The binder covered a mostly helical surface of a bacterial Tsi6 domain-containing protein, where a histidine, a serine and a small nonpolar patch lay among acidic and basic side chains.

Target sequence: MTKDKAIDIVVYTLEKSFEILQNNSTWQPIVSVRNQLKYILEALRNENDRFKLNEINIGLYAVREFENDYNDFADRLHEVSGICRLMIKGKL

Starting minibinder, 86 residues long: MLSEKDKKLYEKIKQKAIKRMDERVKKYPGIKSASEEEKNVLFMKIVEKARVYLMDLYKGNPSEELQKALENIADELMEILKKKLN

Binder helix 2 made most of the starting contacts. Its early turns lay against target M1, K5, I9 and E79, its middle crossed target H78, S81 and G82, and its later turns reached target G59, L60, V63 and R64. Binder helix 3 met target R85 and K89. All structures and outcomes described here were predicted by computer, and none was checked in an experiment. Each candidate was made from the running best, initially the starting design, and every change refers to a binder residue.

The first candidate carried Y53K, in helix 2, and was predicted to outperform the starting design as a binder. The tyrosine had only grazed target V63. The lysine rested against that valine and formed a salt bridge with target E67. Lysine has a hydrocarbon stem and a charged tip, which probably suited a spot where a nonpolar residue sat near an acid. Y53K was carried forward.

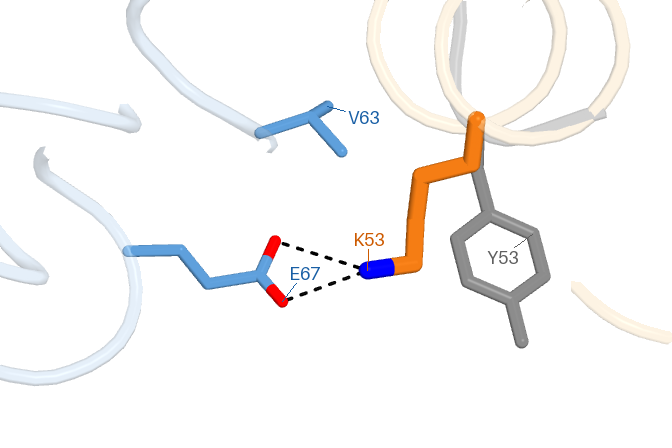
Y53K beside target V63 and E67, with the old side chain in gray, the new one in orange and target residues in blue. Only one of the repeated predictions is pictured each time, with dashes for its possible hydrogen bonds; the text goes by what most predictions agree on, which may be fewer bonds.

The E48L variant's predicted affinity sank far below that of the running best. In the middle of helix 2, the glutamate had lain against target H78, S81 and G82, hydrogen-bonding to S81 and pairing with target R85. With leucine, the binder could not be placed reliably on the target. Leucine can make neither polar interaction, so this site probably needed a polar side chain. The change was dropped.

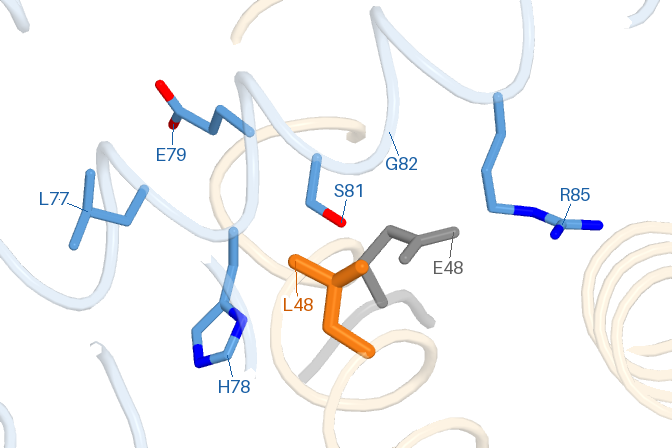
E48L laid onto the earlier design's pose, with target H78, S81, G82 and R85 among the residues drawn.

The K45A/K49R variant, altered twice in helix 2, was expected to bind more strongly than the running best. Both lysines had paired with target D75, and binder K45 had also sat near the like charge of target R76. The alanine fitted against target H78 and E79, while the arginine kept its position's contact with H78 and turned to target E67.

Elsewhere, binder R24 took over target D75, and helix 3 lost a hydrogen bond to target R85 and a salt bridge to target K89. Reduced repulsion and the new pairings may both have helped, but neither change could be credited alone. Both were kept.

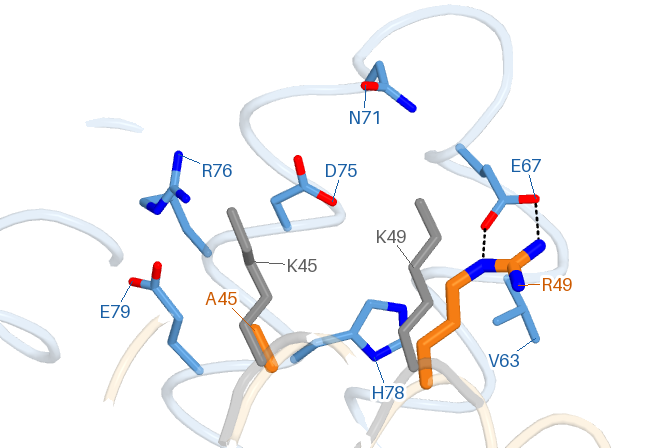
K45A/K49R with nearby target residues, including E67, D75, R76, H78 and E79.

With E48D, the modelled interaction was reinforced. The glutamate had hydrogen-bonded to target S81. Aspartate, one carbon shorter, gave up contact with target G82 but hydrogen-bonded to both H78 and S81, suggesting that it held the same acidic group at a better distance. Further away, binder R20 paired with target D75, binder R24 hydrogen-bonded to target N71, and binder E38 paired with target K5. This candidate became the running best.

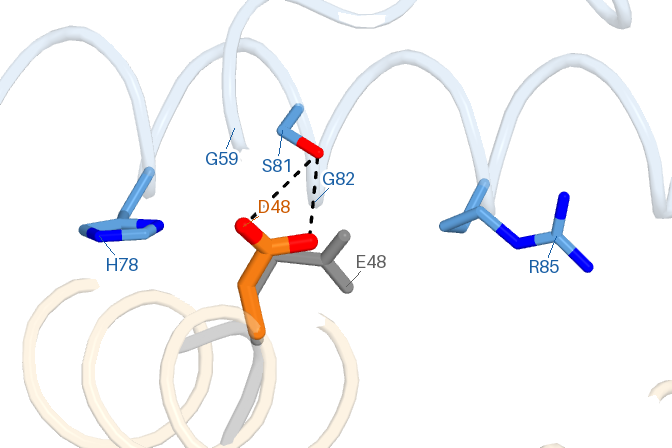
E48D among target G59, H78, S81, G82 and R85.

Set against M44W, in helix 2, the running best was predicted to be by far the better binder. Methionine had nestled against target M1, E79 and G82. Tryptophan kept the last two and exchanged M1 for target L86. The contacts of binder R24 with target N71, binder E38 with target K5 and binder A45 with target H78 also vanished. The rigid ring may have shifted the binder where a flexible chain had fitted, and methionine stayed.

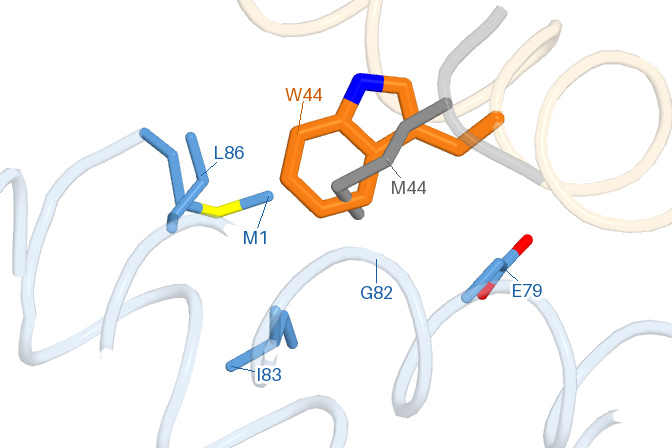
M44W with target M1, E79, G82, I83 and L86.

The computed affinity of E38Q/R49E, both in helix 2, fell below that of the running best. Glutamine lost the salt bridge to target K5. The new glutamate still touched target H78, but put a negative charge beside target E67, the arginine's former partner. New salt bridges from binder D48 to target R85 and from binder K53 to target E67, a pairing that had lapsed, apparently did not compensate. Either change could have caused the decline, and neither was kept.

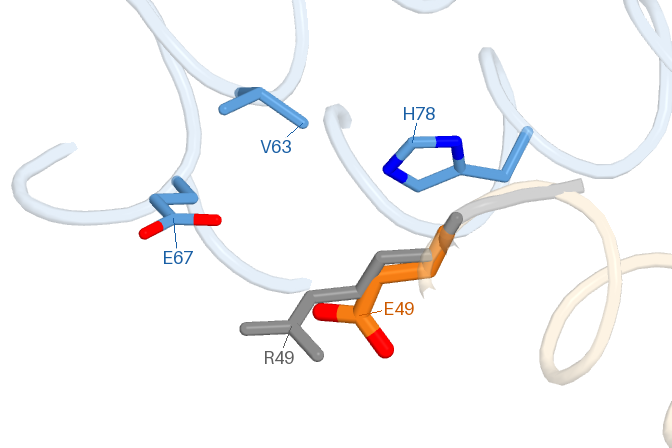
R49E near target V63, E67 and H78.

The V52M variant was expected to bind on par with the running best. Late in helix 2, valine had covered target G59, L60 and V63. Methionine covered the same patch and also reached target H78. Binder K53 paired with target E67, while binder D56 lost contact with target L60. The longer nonpolar chain seemed to bring no net benefit, so valine remained.

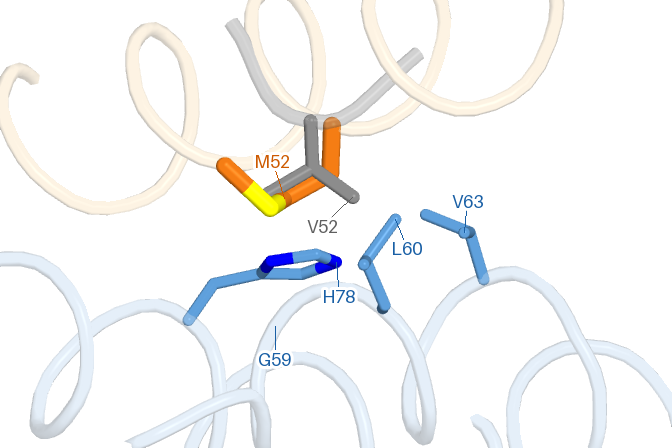
V52M against target G59, L60, V63 and H78.

Under R49K/E71Q, the predicted interaction was severely undermined. Lysine in helix 2 still touched target H78 but lacked the arginine's salt bridge to target E67. In helix 3, the glutamate had by now been pairing with target R85 and K89, and glutamine held neither. The links to target N71 and K5 also disappeared. Losing charge pairs on both helices plausibly explained the drop, though each change's share was unknown. The pair was discarded.

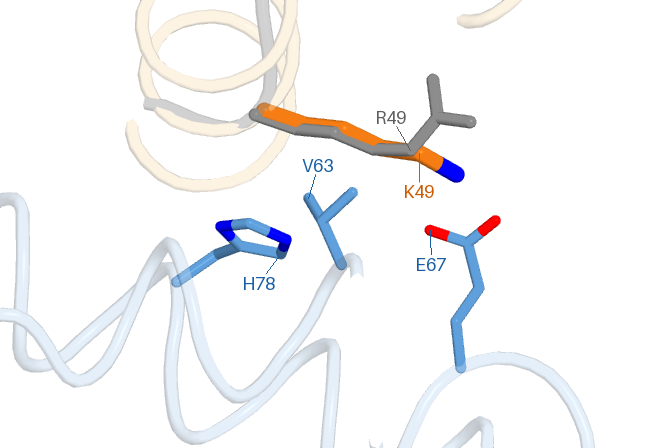
R49K alongside target V63, E67 and H78.

A candidate with R51L, in helix 2, was predicted to surpass the running best as a binder. The arginine had hydrogen-bonded to target S81, but had also pressed against target R85, another positive charge. Leucine merely brushed R85, and the salt bridge from binder K53 to target E67 returned. Removing the repulsion was probably worth more than the lost hydrogen bond. R51L joined the running best.

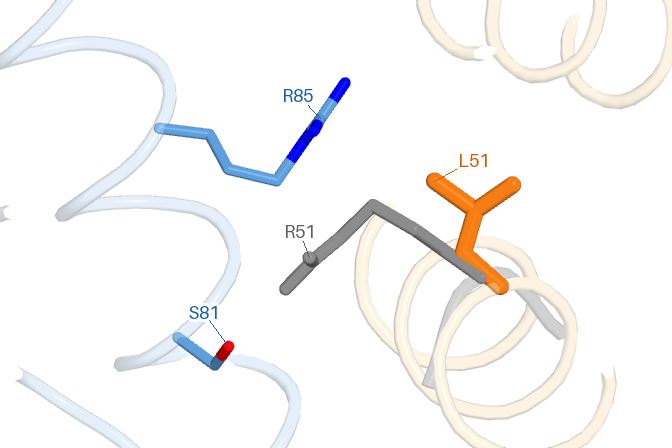
R51L next to target S81 and R85.

The E71F variant's predicted affinity stayed level with the running best. The helix 3 glutamate had formed salt bridges with target R85 and K89, whereas phenylalanine lay against both and against target I88. The long stems of arginine and lysine offer a surface for a ring, so packing may have replaced what charge pairing had supplied. The change was not adopted.

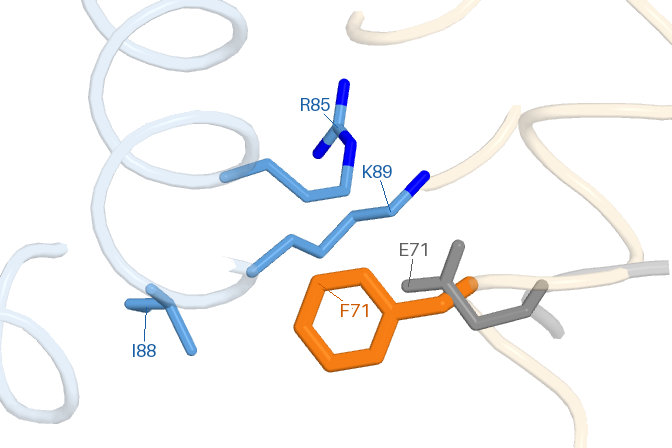
E71F with target R85, I88 and K89.

The K59E variant was expected to bind about as well as the running best. This position lay in a binder loop, and neither lysine nor glutamate made lasting contact with the target, which presumably explained why even a charge reversal mattered so little. Lysine was retained.

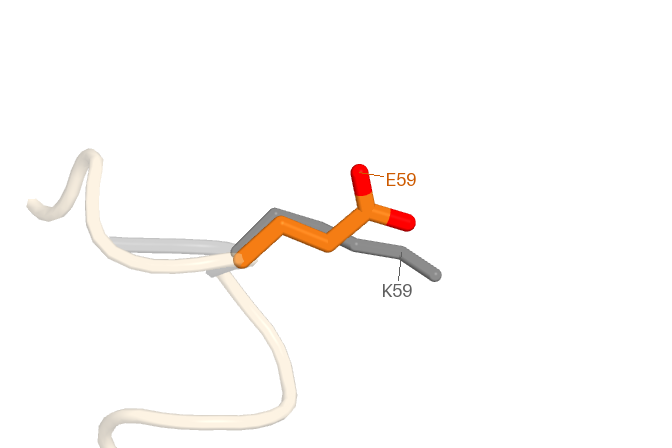
K59E, with no target residue close enough to be drawn.

V52A left the modelled strength of the interaction essentially undisturbed. Alanine still touched target G59 and V63 but no longer reached L60, while binder D56 settled against target R64. A small side chain appeared sufficient at this point on helix 2, but offered no advantage, and the running best kept valine.

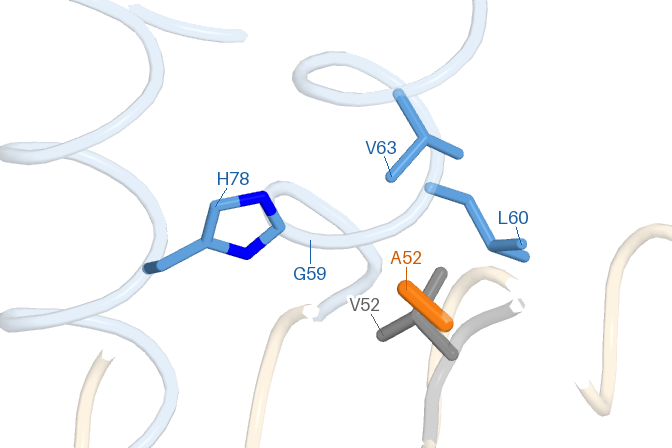
V52A facing target G59, L60, V63 and H78.

With K53R, the candidate was predicted to match the running best as a binder. Arginine preserved the lysine's contact with target V63 but lacked its salt bridge to target E67. That bridge therefore seemed dispensable here, and the earlier gain over tyrosine may have owed more to the fit against V63, or to positive charge in general. Lysine stayed.

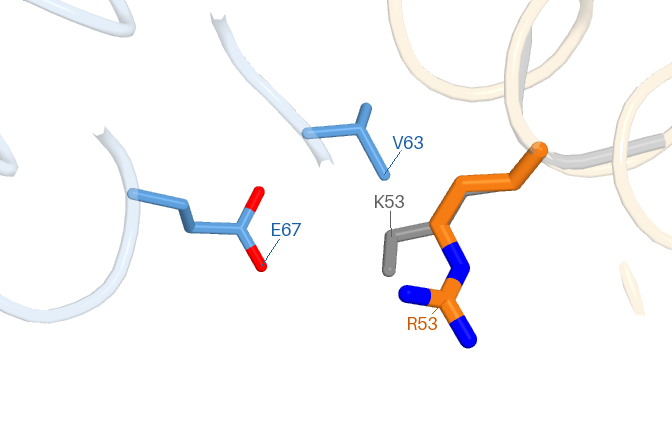
K53R beside target V63 and E67.

The computed affinity of V52A/E71F remained close to that of the running best. As in the single changes, alanine let go of target L60, and phenylalanine traded salt bridges for packing against target R85, I88 and K89. Binder L51 also leaned more fully on target R85. Two individually neutral changes were thus neutral together, and neither was carried forward.

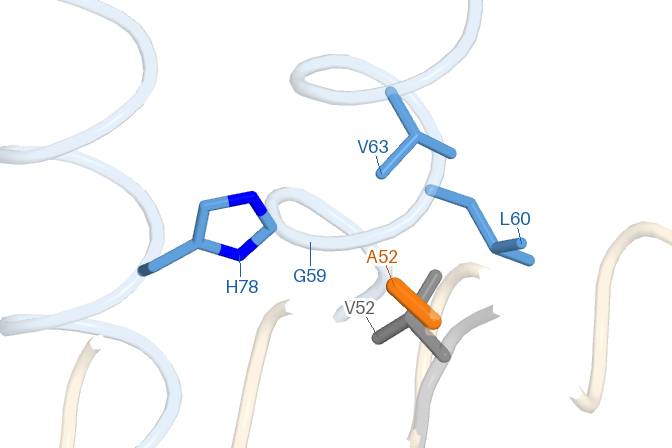
V52A from the paired change, with target G59, L60, V63 and H78.

The K27N variant was expected to bind much more weakly than the running best. From helix 1, lysine had formed a salt bridge with target D72, while the shorter, uncharged asparagine found no stable partner. The size of the loss suggested that this pairing was an important anchor, although it lay outside the main binding helix. The change was rejected.

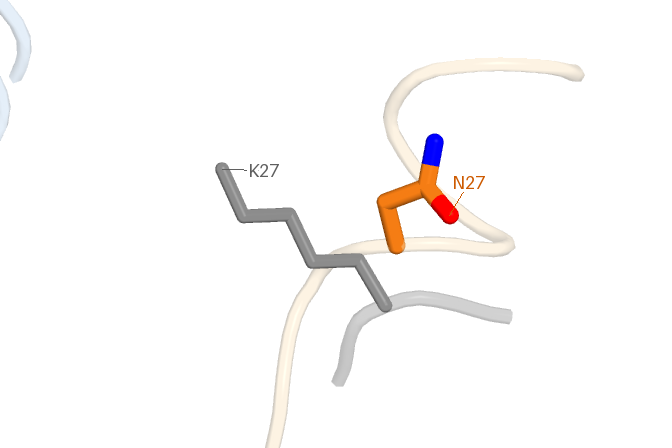
K27N with the old binder laid onto the new pose and no target residue near enough to be drawn.

Owing to V52L, the modelled interaction was weakened. Leucine touched only target G59, losing valine's contacts with target L60 and V63. Since both the smaller alanine and the longer methionine had been tolerated, size alone was an unlikely cause. Leucine branches further from the backbone than valine, and that shape may have fitted the patch poorly. Valine was kept.

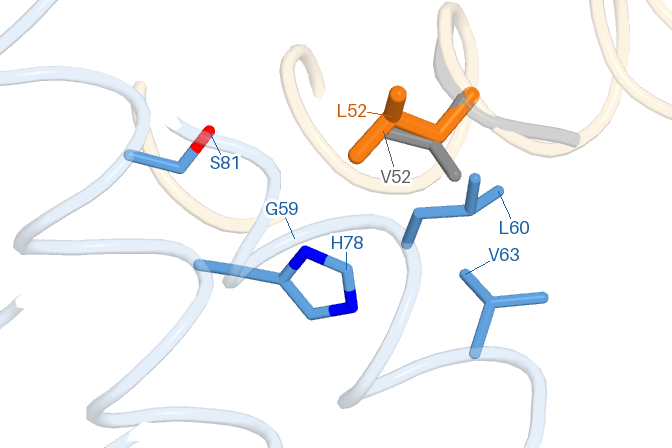
V52L among target G59, L60, V63, H78 and S81.

A candidate bearing R24Y, in helix 1, was predicted to equal the running best as a binder. Arginine had hydrogen-bonded to target N71 and paired with target D75, whereas tyrosine made no persistent contact. The contacts did not explain why this loss was tolerated, though binder R20, which also paired with target D75, may have cushioned it. The change was not taken up.

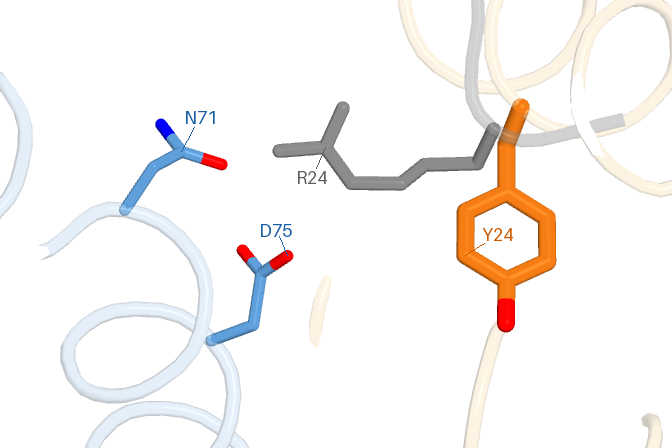
R24Y near target N71 and D75.

The best design overall was therefore the one that emerged with R51L. It carried K45A/E48D/K49R/R51L/Y53K, had a confidently modelled interface and was predicted to bind far better than the starting design.

Final sequence: MLSEKDKKLYEKIKQKAIKRMDERVKKYPGIKSASEEEKNVLFMAIVDRALVKLMDLYKGNPSEELQKALENIADELMEILKKKLN

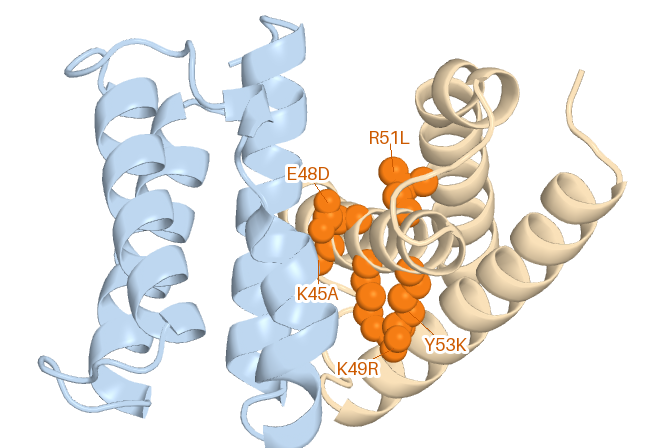
The whole final complex, with the target in pale blue, the binder in pale orange and side chains that differ from the start as orange spheres.

Against this target, the predictions favored a short acid at binder position 48 to hydrogen-bond with target H78 and S81, a flexible methionine at 44 against target M1, E79 and G82, and a lysine at 27 to reach target D72. Around these, they favored leucine over arginine at binder position 51, beside target R85, and lysine or arginine at 53, against target V63. Alanine at 45 and arginine at 49, the latter facing target E67, were supported only as a pair.

Other binder positions allowed more freedom: 52 accepted valine, alanine or methionine, 71 accepted glutamate or phenylalanine, and 24 and 59 each tolerated the one replacement tried. The predictions argued against leucine at 48 or 52, a bulky ring at 44 and loss of the lysine at 27. They also disfavored giving up the arginine at 49 together with the acid at 38 or 71, which removed charge pairs from separate parts of the interface at once.